# Reading a nanobody interface on a Pseudomonas Hpt domain

A methionine, flexible and greasy, lies among glutamines and acidic side chains on the helical surface of this target, an Hpt domain-containing protein from Pseudomonas. The binder is a nanobody. Every structure and binding effect below is a computed prediction, and none is an experimental finding.

Target sequence: MAGDIDLTSLEQLSRGDTASLQSLLQDLAASNEQDMARLMQLFTQHDVTGLADLAHRVKGGARIIKAQRLIQACEALESACAGLNSAVLTEAVDGLQQAMEQLEQQLAVNLI

Starting nanobody: QVQLVESGGGLVQAGGSLRLSCAASGRTFYLRATGWFRQAPGKEREIVGAIRLIGGRTYYADSVRGRVTISRDYAQNTVYLQMNSLKPEDTAVYYCAASSPGSRFWLETEDRVKYWGQGTQVTVSS

In silico complex, binder last:
Amino acid sequence: MAGDIDLTSLEQLSRGDTASLQSLLQDLAASNEQDMARLMQLFTQHDVTGLADLAHRVKGGARIIKAQRLIQACEALESACAGLNSAVLTEAVDGLQQAMEQLEQQLAVNLI
Amino acid sequence: QVQLVESGGGLVQAGGSLRLSCAASGRTFYLRATGWFRQAPGKEREIVGAIRLIGGRTYYADSVRGRVTISRDYAQNTVYLQMNSLKPEDTAVYYCAASSPGSRFWLETEDRVKYWGQGTQVTVSS
């Protein structure tokens, strides 16, 4: 239904310029894709410290664009990385991937 | 730039079993799901099943449910299709396929597939 990000906030960041908004959306889409690939890499390597670092960095960006589902998924992964339960960790990684996929779809719909 | 290479096809008697392998190389960390399609002579290509690469959730088409299992070896970047209780109707070229980004049902239709293998023939004799 509605996407995770507030497009009004993105328009303010682009200063209302359509070309600047498109460039921002393209940069967000590229960054999101790279982060999804990095997530898979770190999960495959069992790099829990790397997973926590990625979640923290992605959360920072998600706060700027007000992507609440992505923020929540990042927080869940950070929490899971601090714990000792591998099933909880796997579920949190899967949840973050799903949130990134939702963002990917929202960005794609708004790109020309 | 992902290459998918199938192996394990061949001739098998009805009631038999076969395991297909799909080895992925290249930018494999961008893949979200991997699965299998098949195309019998004179028919359209159809999904057999798929697996999400994180979490390992699986989907199987009704025509094969209960007779096939999809699994993954992360270390070898390989996805397997174990087929049991094979029937002559399972005769087809089997293709490994990998997702397009954003697919909610992973590989629900061919237009969700970003990468295809070249296919491996499975022939089930009566």
């Amino acid at each position: 239904m509605a996407g995770d990000i507030d497009l009004t906030s993105l328009e303010q960041l682009s200063r209302g310029d359509t070309a600047s908004l498109q460039s921002l959306l393209q940069d967000l889409a590229a960054s999101n894709e790279q982060d999804m690939a990095r997530l898979m890499q770190l999960f495959t390597q069992h790099d829990v410290t790397g997973l926590a670092d990625l979640a923290h960095r992605v959360k920072g960006g998600a706060r700027i664009i007000k992507a609440q589902r992505l923020i929540q998924a990042c927080e869940a992964l950070e929490s899971a990385c601090a714990g000792l339960n591998s099933a909880v960790l796997t579920e949190a990684v899967d949840g973050l991937q799903q949130a990134m996929e939702q963002l990917e779809q929202q960005l794609a719909v708004n790109l020309i | 730039q992902v290459q998918l290479v199938e192996s394990g096809g061949g001739l098998v008697q009805a009631g038999g079993s076969l395991r297909l392998s799909c080895a992925a190389s290249g930018r494999t960390f961008y893949l979200r799901a991997t699965g299998w399609f098949r195309q019998a002579p004179g028919k359209e290509r159809e999904i057999v099943g798929a697996i999400r690469l994180i979490g390992g959730r699986t989907y199987y088409a009704d025509s094969v449910r209960g007779r096939v299992t999809i699994s993954r070896d992360y270390a070898q970047n390989t996805v397997y299709l174990q087929m049991n209780s094979l029937k002559p109707e399972d005769t087809a070229v089997y293709y490994c396929a990998a997702s397009s980004p954003g697919s909610r049902f992973w590989l629900e239709t061919e237009d969700r597939v970003k990468y295809w293998g070249q296919g491996t023939q499975v022939t089930v004799s009566s």

Numbering runs sequentially along each chain and follows no antibody scheme. Replacements are always in the nanobody, whose three variable loops are called CDRs. Each mutant is compared with the parent sequence, the best design up to that point.

## Mutant 1

R32Y/G102Y puts tyrosines into CDR1 and CDR3. The starting design has no reliable pose, so the old residues' contacts are unknown. In which direction does the pair push predicted binding?

Downward. The pose remains uncertain, leaving no contacts to explain the decline.

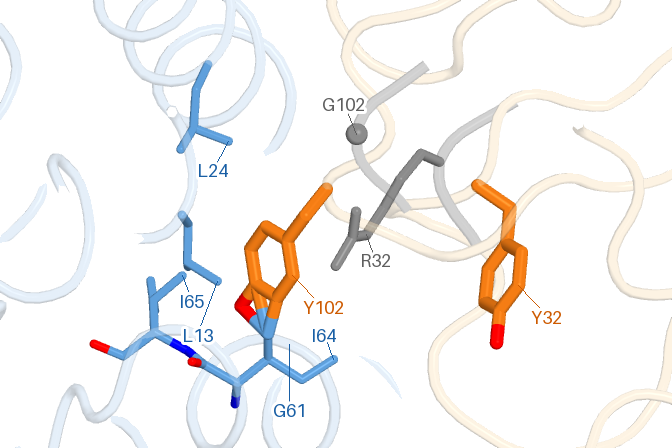
R32Y/G102Y near target L13, L24, I64 and I65, with the old binder laid onto the new pose, old side chains gray, new ones orange and target residues blue. Dashes in these pictures mark polar contacts in a single prediction; the discussion ignores those that don't recur across predictions.

## Mutant 2

Y30H/R32W changes two CDR1 residues, neither with known partners. Does it do anything to predicted binding at all?

Yes, it weakens it. A smaller ring at 30 and a bulky, uncharged one at 32 still give no dependable placement.

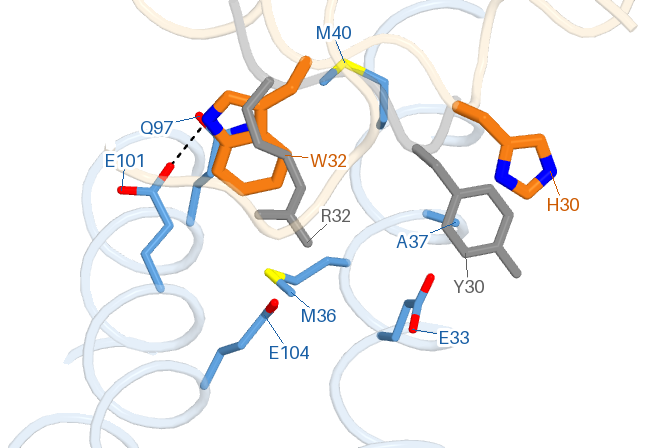
Y30H/R32W with target E33, M36, A37 and E101.

## Mutant 3

R32L/P101R removes an arginine from CDR1 and adds one to CDR3, again with no known contacts. Is it predicted to be a help, a hindrance or neither?

A hindrance. The pose stays unresolved. Losing proline might loosen CDR3, but either replacement could be responsible.

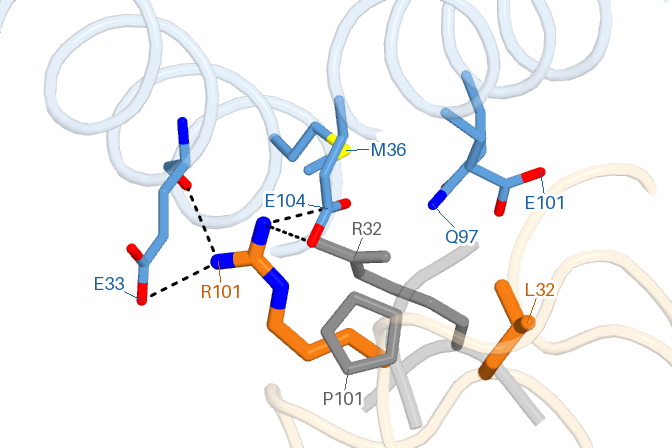
R32L/P101R with target E33, M36, E101 and E104.

## Mutant 4

R32W/R57N removes arginines of unknown role from CDR1 and CDR2. How does it rate for predicted binding: helps, hurts or neutral?

It hurts, and no trustworthy pose emerges. Every mutant so far has lost R32, which hints at its value, though it never changes alone.

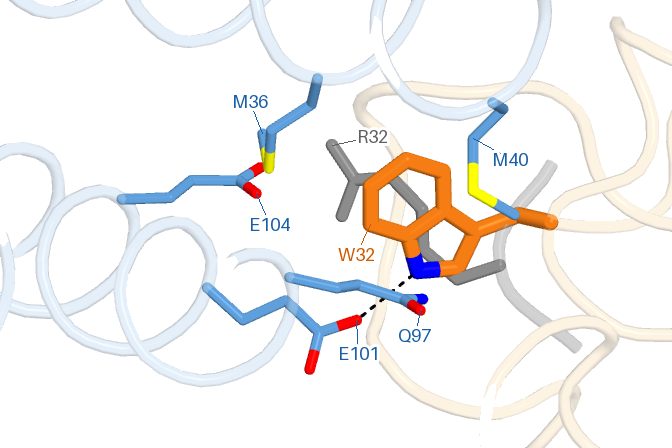
R32W with target M36, Q97, E101 and E104.

## Mutant 5

F29Y/L31I/R104G adds a hydroxyl and reshapes an aliphatic side chain in CDR1, and removes a CDR3 arginine. The old residues have no known partners. Is this mutant predicted to bind worse than the parent sequence?

No, far better, and it becomes the parent sequence. A credible pose appears: Y29 rests against target M40 and Q41, I31 grazes M40, and G104 makes no lasting contact. Tyrosine plausibly suits a patch that is part greasy and part polar, while glycine may let CDR3 settle. The three share the credit.

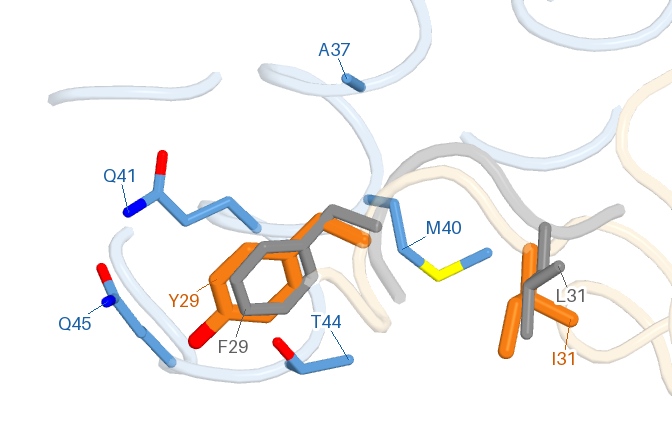
F29Y/L31I with target A37, M40, Q41 and T44.

## Mutant 6

T28I/F105R changes a CDR1 and a CDR3 residue, neither in steady contact with the target. True or false: it is predicted to outperform the parent sequence.

True, and both replacements are carried forward. Neither new side chain engages the target, so the contacts don't explain the gain. An effect on loop shape is possible.

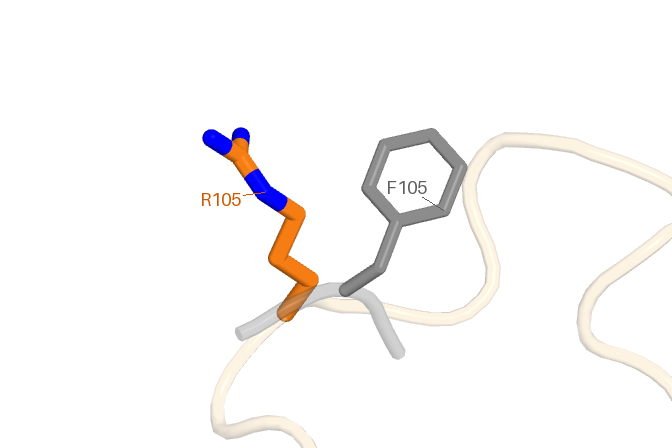
F105R, with no target residue close enough to draw.

## Mutant 7

G102N/S103H enlarges two CDR3 residues. The backbone of G102 hydrogen-bonds to target E104, and S103 brushes target E101 and Q105. Which way does predicted binding move?

Sharply downward, and the pose becomes unreliable. A loop whose backbone comes this close to the target may have little room for larger side chains, or may need glycine's freedom to bend.

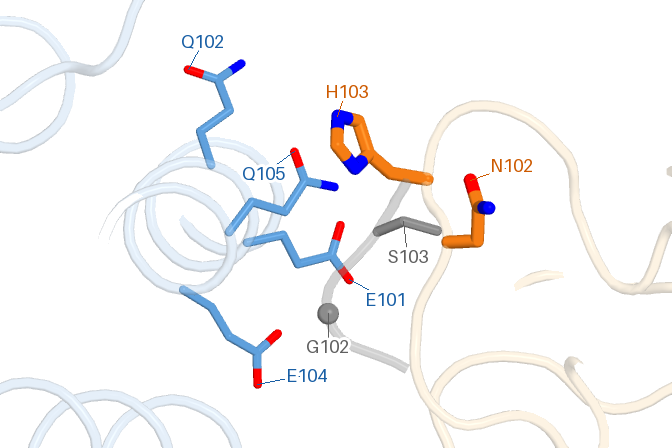
G102N/S103H laid onto the earlier design's pose, with target E101, Q102, E104 and Q105.

## Mutant 8

Y29W/S103Y adds bulk in two loops. Y29 lies against target A37, M40 and Q41, while S103 just reaches target E101 and Q105. Does predicted binding change at all?

Yes, it weakens greatly, with no dependable pose left. Tryptophan may overfill the tyrosine's patch. Alternatively, the ring at 103 may crowd the target, as histidine might have done there.

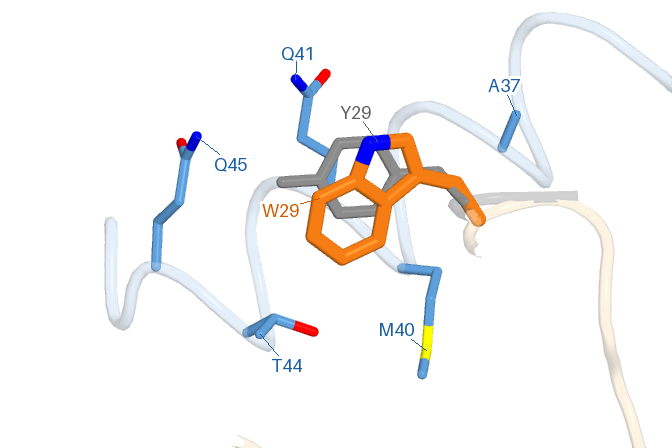
Y29W with target A37, M40, Q41 and T44.

## Mutant 9

Y30S/K114N shortens Y30 in CDR1, which packs against target E33 and A37, and neutralizes a CDR3 lysine with no steady target contact. What is the verdict on predicted binding: help, hindrance or neither?

A hindrance. Neither S30 nor N114 holds a contact. The likelier cause is the missing ring, since serine is too short to cover the same stretch of helix.

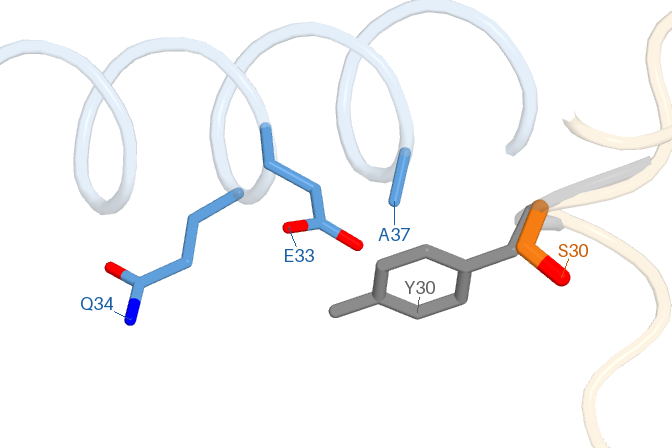
Y30S with target E33, Q34 and A37.

## Mutant 10

R52H/L53H places two histidines in CDR2. R52 hydrogen-bonds to target Q97 and forms a salt bridge with target E101, while L53 leans on target M40. Is the pair expected to help binding, hurt it or be neutral?

It hurts badly. H52 keeps the bond to Q97 and H53 still meets M40. The nanobody's Y29 even gains contact with target T44, and its R32 with target Q97. The salt bridge is gone, however, and that probably outweighs the extra packing: histidine is shorter than arginine and mostly uncharged.

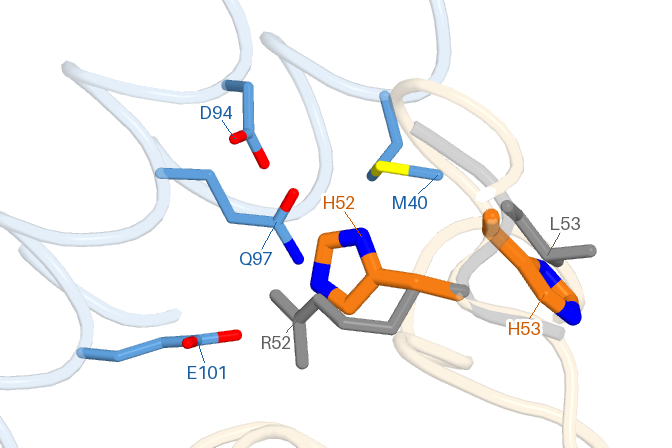
R52H/L53H with target M40, D94, Q97 and E101.

## Mutant 11

Y29A/R52L replaces the ring on target A37, M40 and Q41 and the arginine that reaches target Q97 and E101. Is predicted binding worse than for the parent sequence?

Yes, far worse, and the pose is no longer credible. Alanine offers little packing surface, and leucine's side chain supplies neither charge nor hydrogen bonds. Two anchors probably fail together.

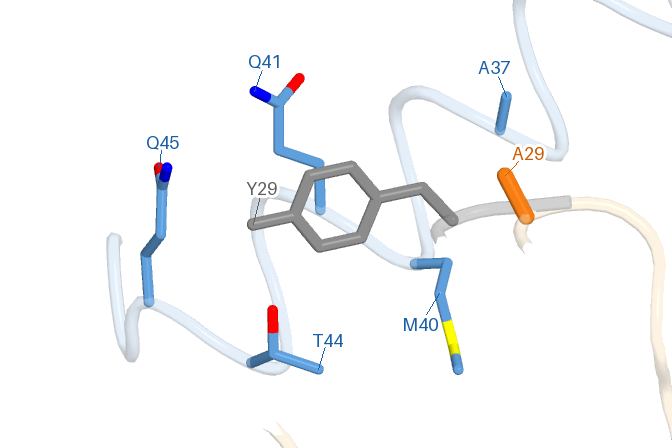
Y29A with target A37, M40, Q41 and T44.

## Mutant 12

R32P/G102D changes CDR1 and CDR3. R32 packs against target M36 and E101 and forms salt bridges with E101 and E104, while the G102 backbone bonds to that same E104. True or false: this mutant is predicted to beat the parent sequence.

False, it falls far short and has no reliable pose. Proline removes the positive charge and constrains the loop, while aspartate likely brings a negative charge beside the target's glutamates.

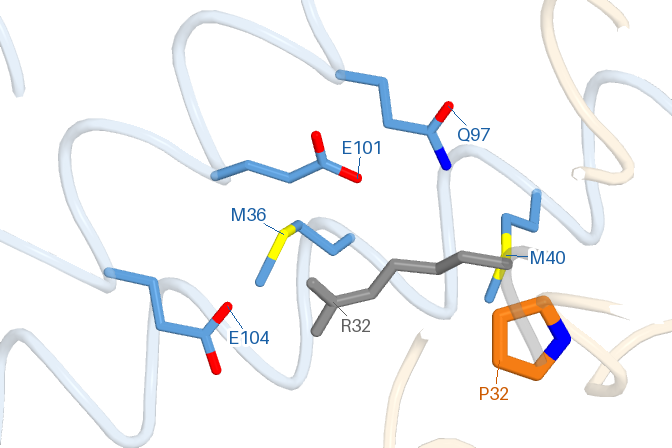
R32P with target M36, Q97, E101 and E104.

## Mutant 13

R32N/G102S puts small, neutral polar residues in place of the arginine bridging target E101 and E104 and the glycine bonded to E104. In which direction is binding predicted to go?

Downward, although a pose survives. N32 packs against and hydrogen-bonds to target E101, and S102 touches target E104 without the backbone bond. Elsewhere, the nanobody's R52 gains a salt bridge to target D94 and its P101 meets target M36. These apparently cannot make up for an arginine that pairs with two acids, or for the lost backbone bond.

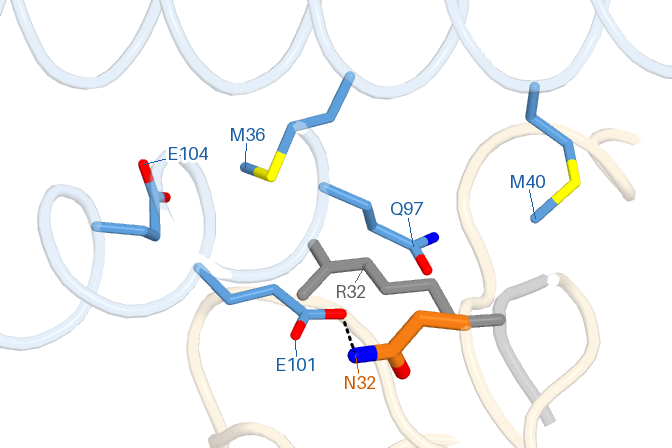
R32N with target M36, Q97, E101 and E104.

## Mutant 14

G55S/K114N gives a side chain to a CDR2 glycine that skims target T90, and neutralizes the CDR3 lysine that lacks a steady partner. Does it have any effect on predicted binding?

Yes, it strengthens it, and this mutant becomes the parent sequence. S55 packs against target D94, while N114 stays out of contact. A small polar side chain plausibly fills a gap beside the aspartate. K114N has now appeared in both a loss and a gain, so its own contribution is unclear.

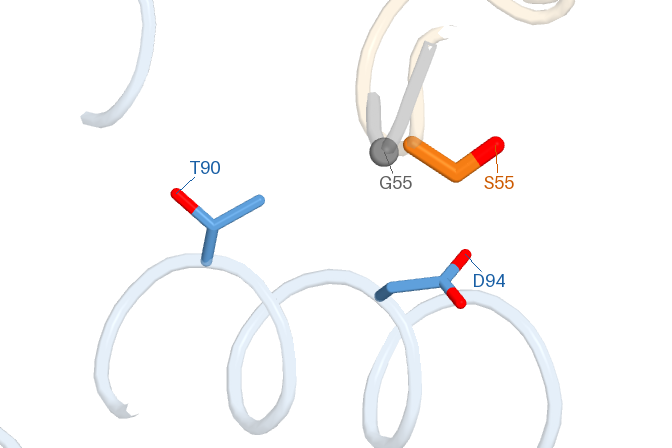
G55S with target T90 and D94.

## Mutant 15

E108R/T109S/D111S makes CDR3 more positive by changing three residues with no steady target contact. For predicted binding, is that a help, a hindrance or neither?

A major hindrance. The new residues make no steady contact either, so the interface offers no explanation. The originals may support the shape of CDR3, and extra positive charge is evidently no guarantee of a gain against an acidic site.

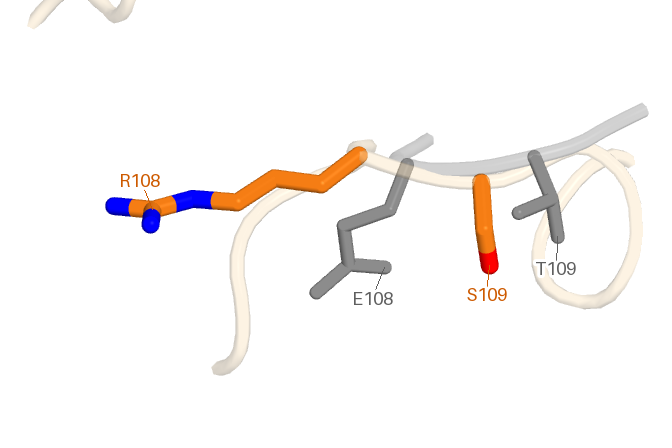
E108R/T109S, with no target residue close enough to draw.

## Mutant 16

L53I/E108R alters a CDR2 leucine that now only grazes target M40 and a CDR3 glutamate with no lasting contact. How does its predicted effect rate: helps, hurts or neutral?

It hurts greatly, and the pose becomes uncertain. E108R is common to this large loss and the previous one, making it a suspect. Isoleucine's branching near the backbone could also disturb CDR2.

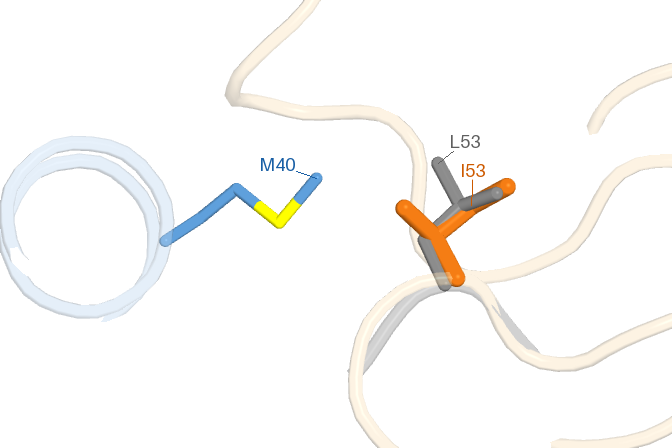
L53I with target M40.

## Mutant 17

Y29D/Y30V/I54Y changes three packing residues. Y29 covers target A37, M40 and Q41, and Y30 covers target E33 and A37. I54 in CDR2 nestles among target M40, F43, V93, D94 and Q97. Is this mutant expected to bind worse than the parent sequence?

Yes, far worse, with no convincing pose. Both CDR1 rings are lost, and tyrosine may be too large for the hollow that isoleucine fills. Their separate costs are unknown.

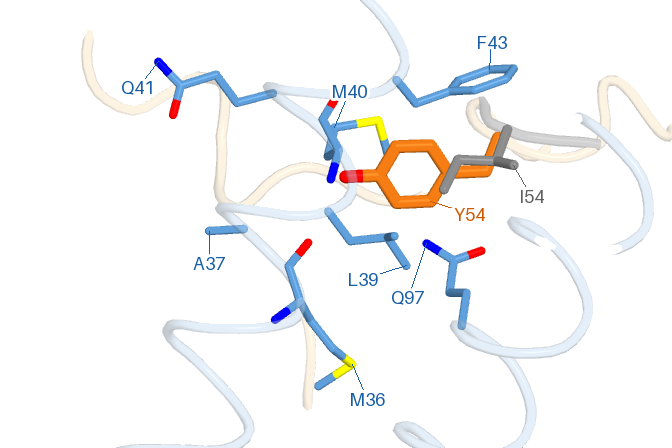
I54Y laid onto the earlier design's pose, with target M36, M40, F43 and Q97.

## Mutant 18

Y30D/R52Y/L53M replaces the ring on target E33 and A37, the arginine bonded to target Q97 and E101, and the leucine brushing target M40. True or false: it would outperform the parent sequence in predicted binding.

False, it underperforms by a wide margin and loses its reliable pose. Aspartate at 30 probably repels target E33, and tyrosine at 52, like histidine and leucine, cannot reproduce arginine's salt bridge.

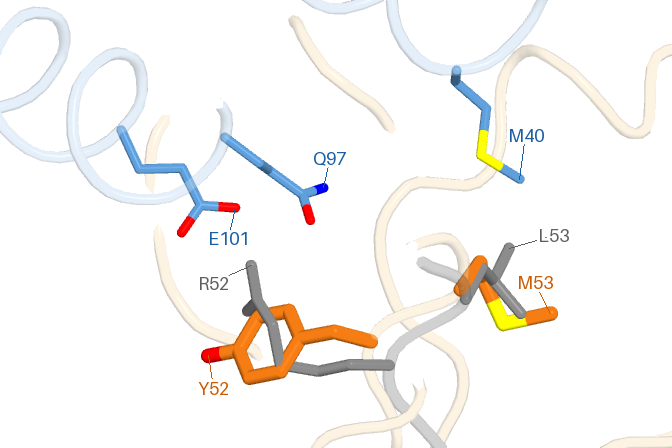
R52Y/L53M with target M40, Q97 and E101.

## What this target wants

The best design is mutant 14, which carries T28I/F29Y/L31I/G55S/R104G/F105R/K114N. It has a confidently modelled interface and is predicted to bind far better than the start.

Final nanobody: QVQLVESGGGLVQAGGSLRLSCAASGRIYYIRATGWFRQAPGKEREIVGAIRLISGRTYYADSVRGRVTISRDYAQNTVYLQMNSLKPEDTAVYYCAASSPGSGRWLETEDRVNYWGQGTQVTVSS

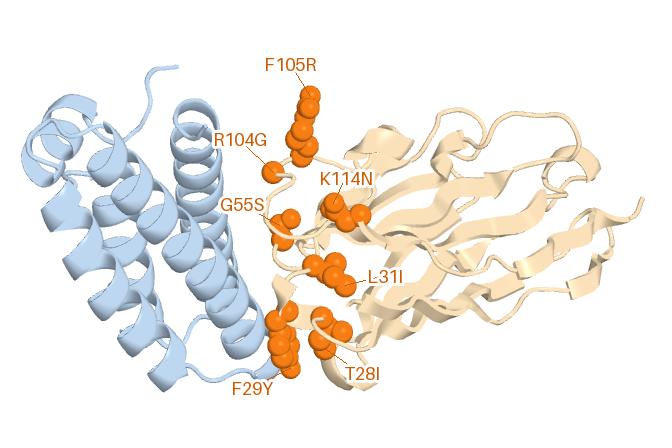
The whole final complex, with the target pale blue, the binder pale orange and side chains that differ from the start shown as orange spheres.

The predictions favor hydrophobic packing around the target's M40. On the nanobody, that means tyrosine at 29 over target A37, M40 and Q41, tyrosine at 30 against target E33 and A37, and a compact aliphatic residue, I54, among target M40, F43 and V93. The framework's Y74 adds contact with target F43 and T44, though it is never varied.

They also favor long, positive side chains aimed at the target's acids: R32 for E101 and E104, and R52 for E101 and Q97. Close approaches suit small residues, with the nanobody's S55 beside target D94 and its G102 offering a backbone bond to target E104. Next to that glycine, the nanobody's P101 packs against target E33.

The changes to avoid are removing either arginine, shrinking the CDR1 tyrosines, adding bulk at nanobody positions 29, 54, 102 or 103, and placing acids near the target's glutamates. The nanobody's L53 and E108 also seem best kept, despite making little or no contact. Because every mutant combines replacements, these preferences for individual positions remain inferences.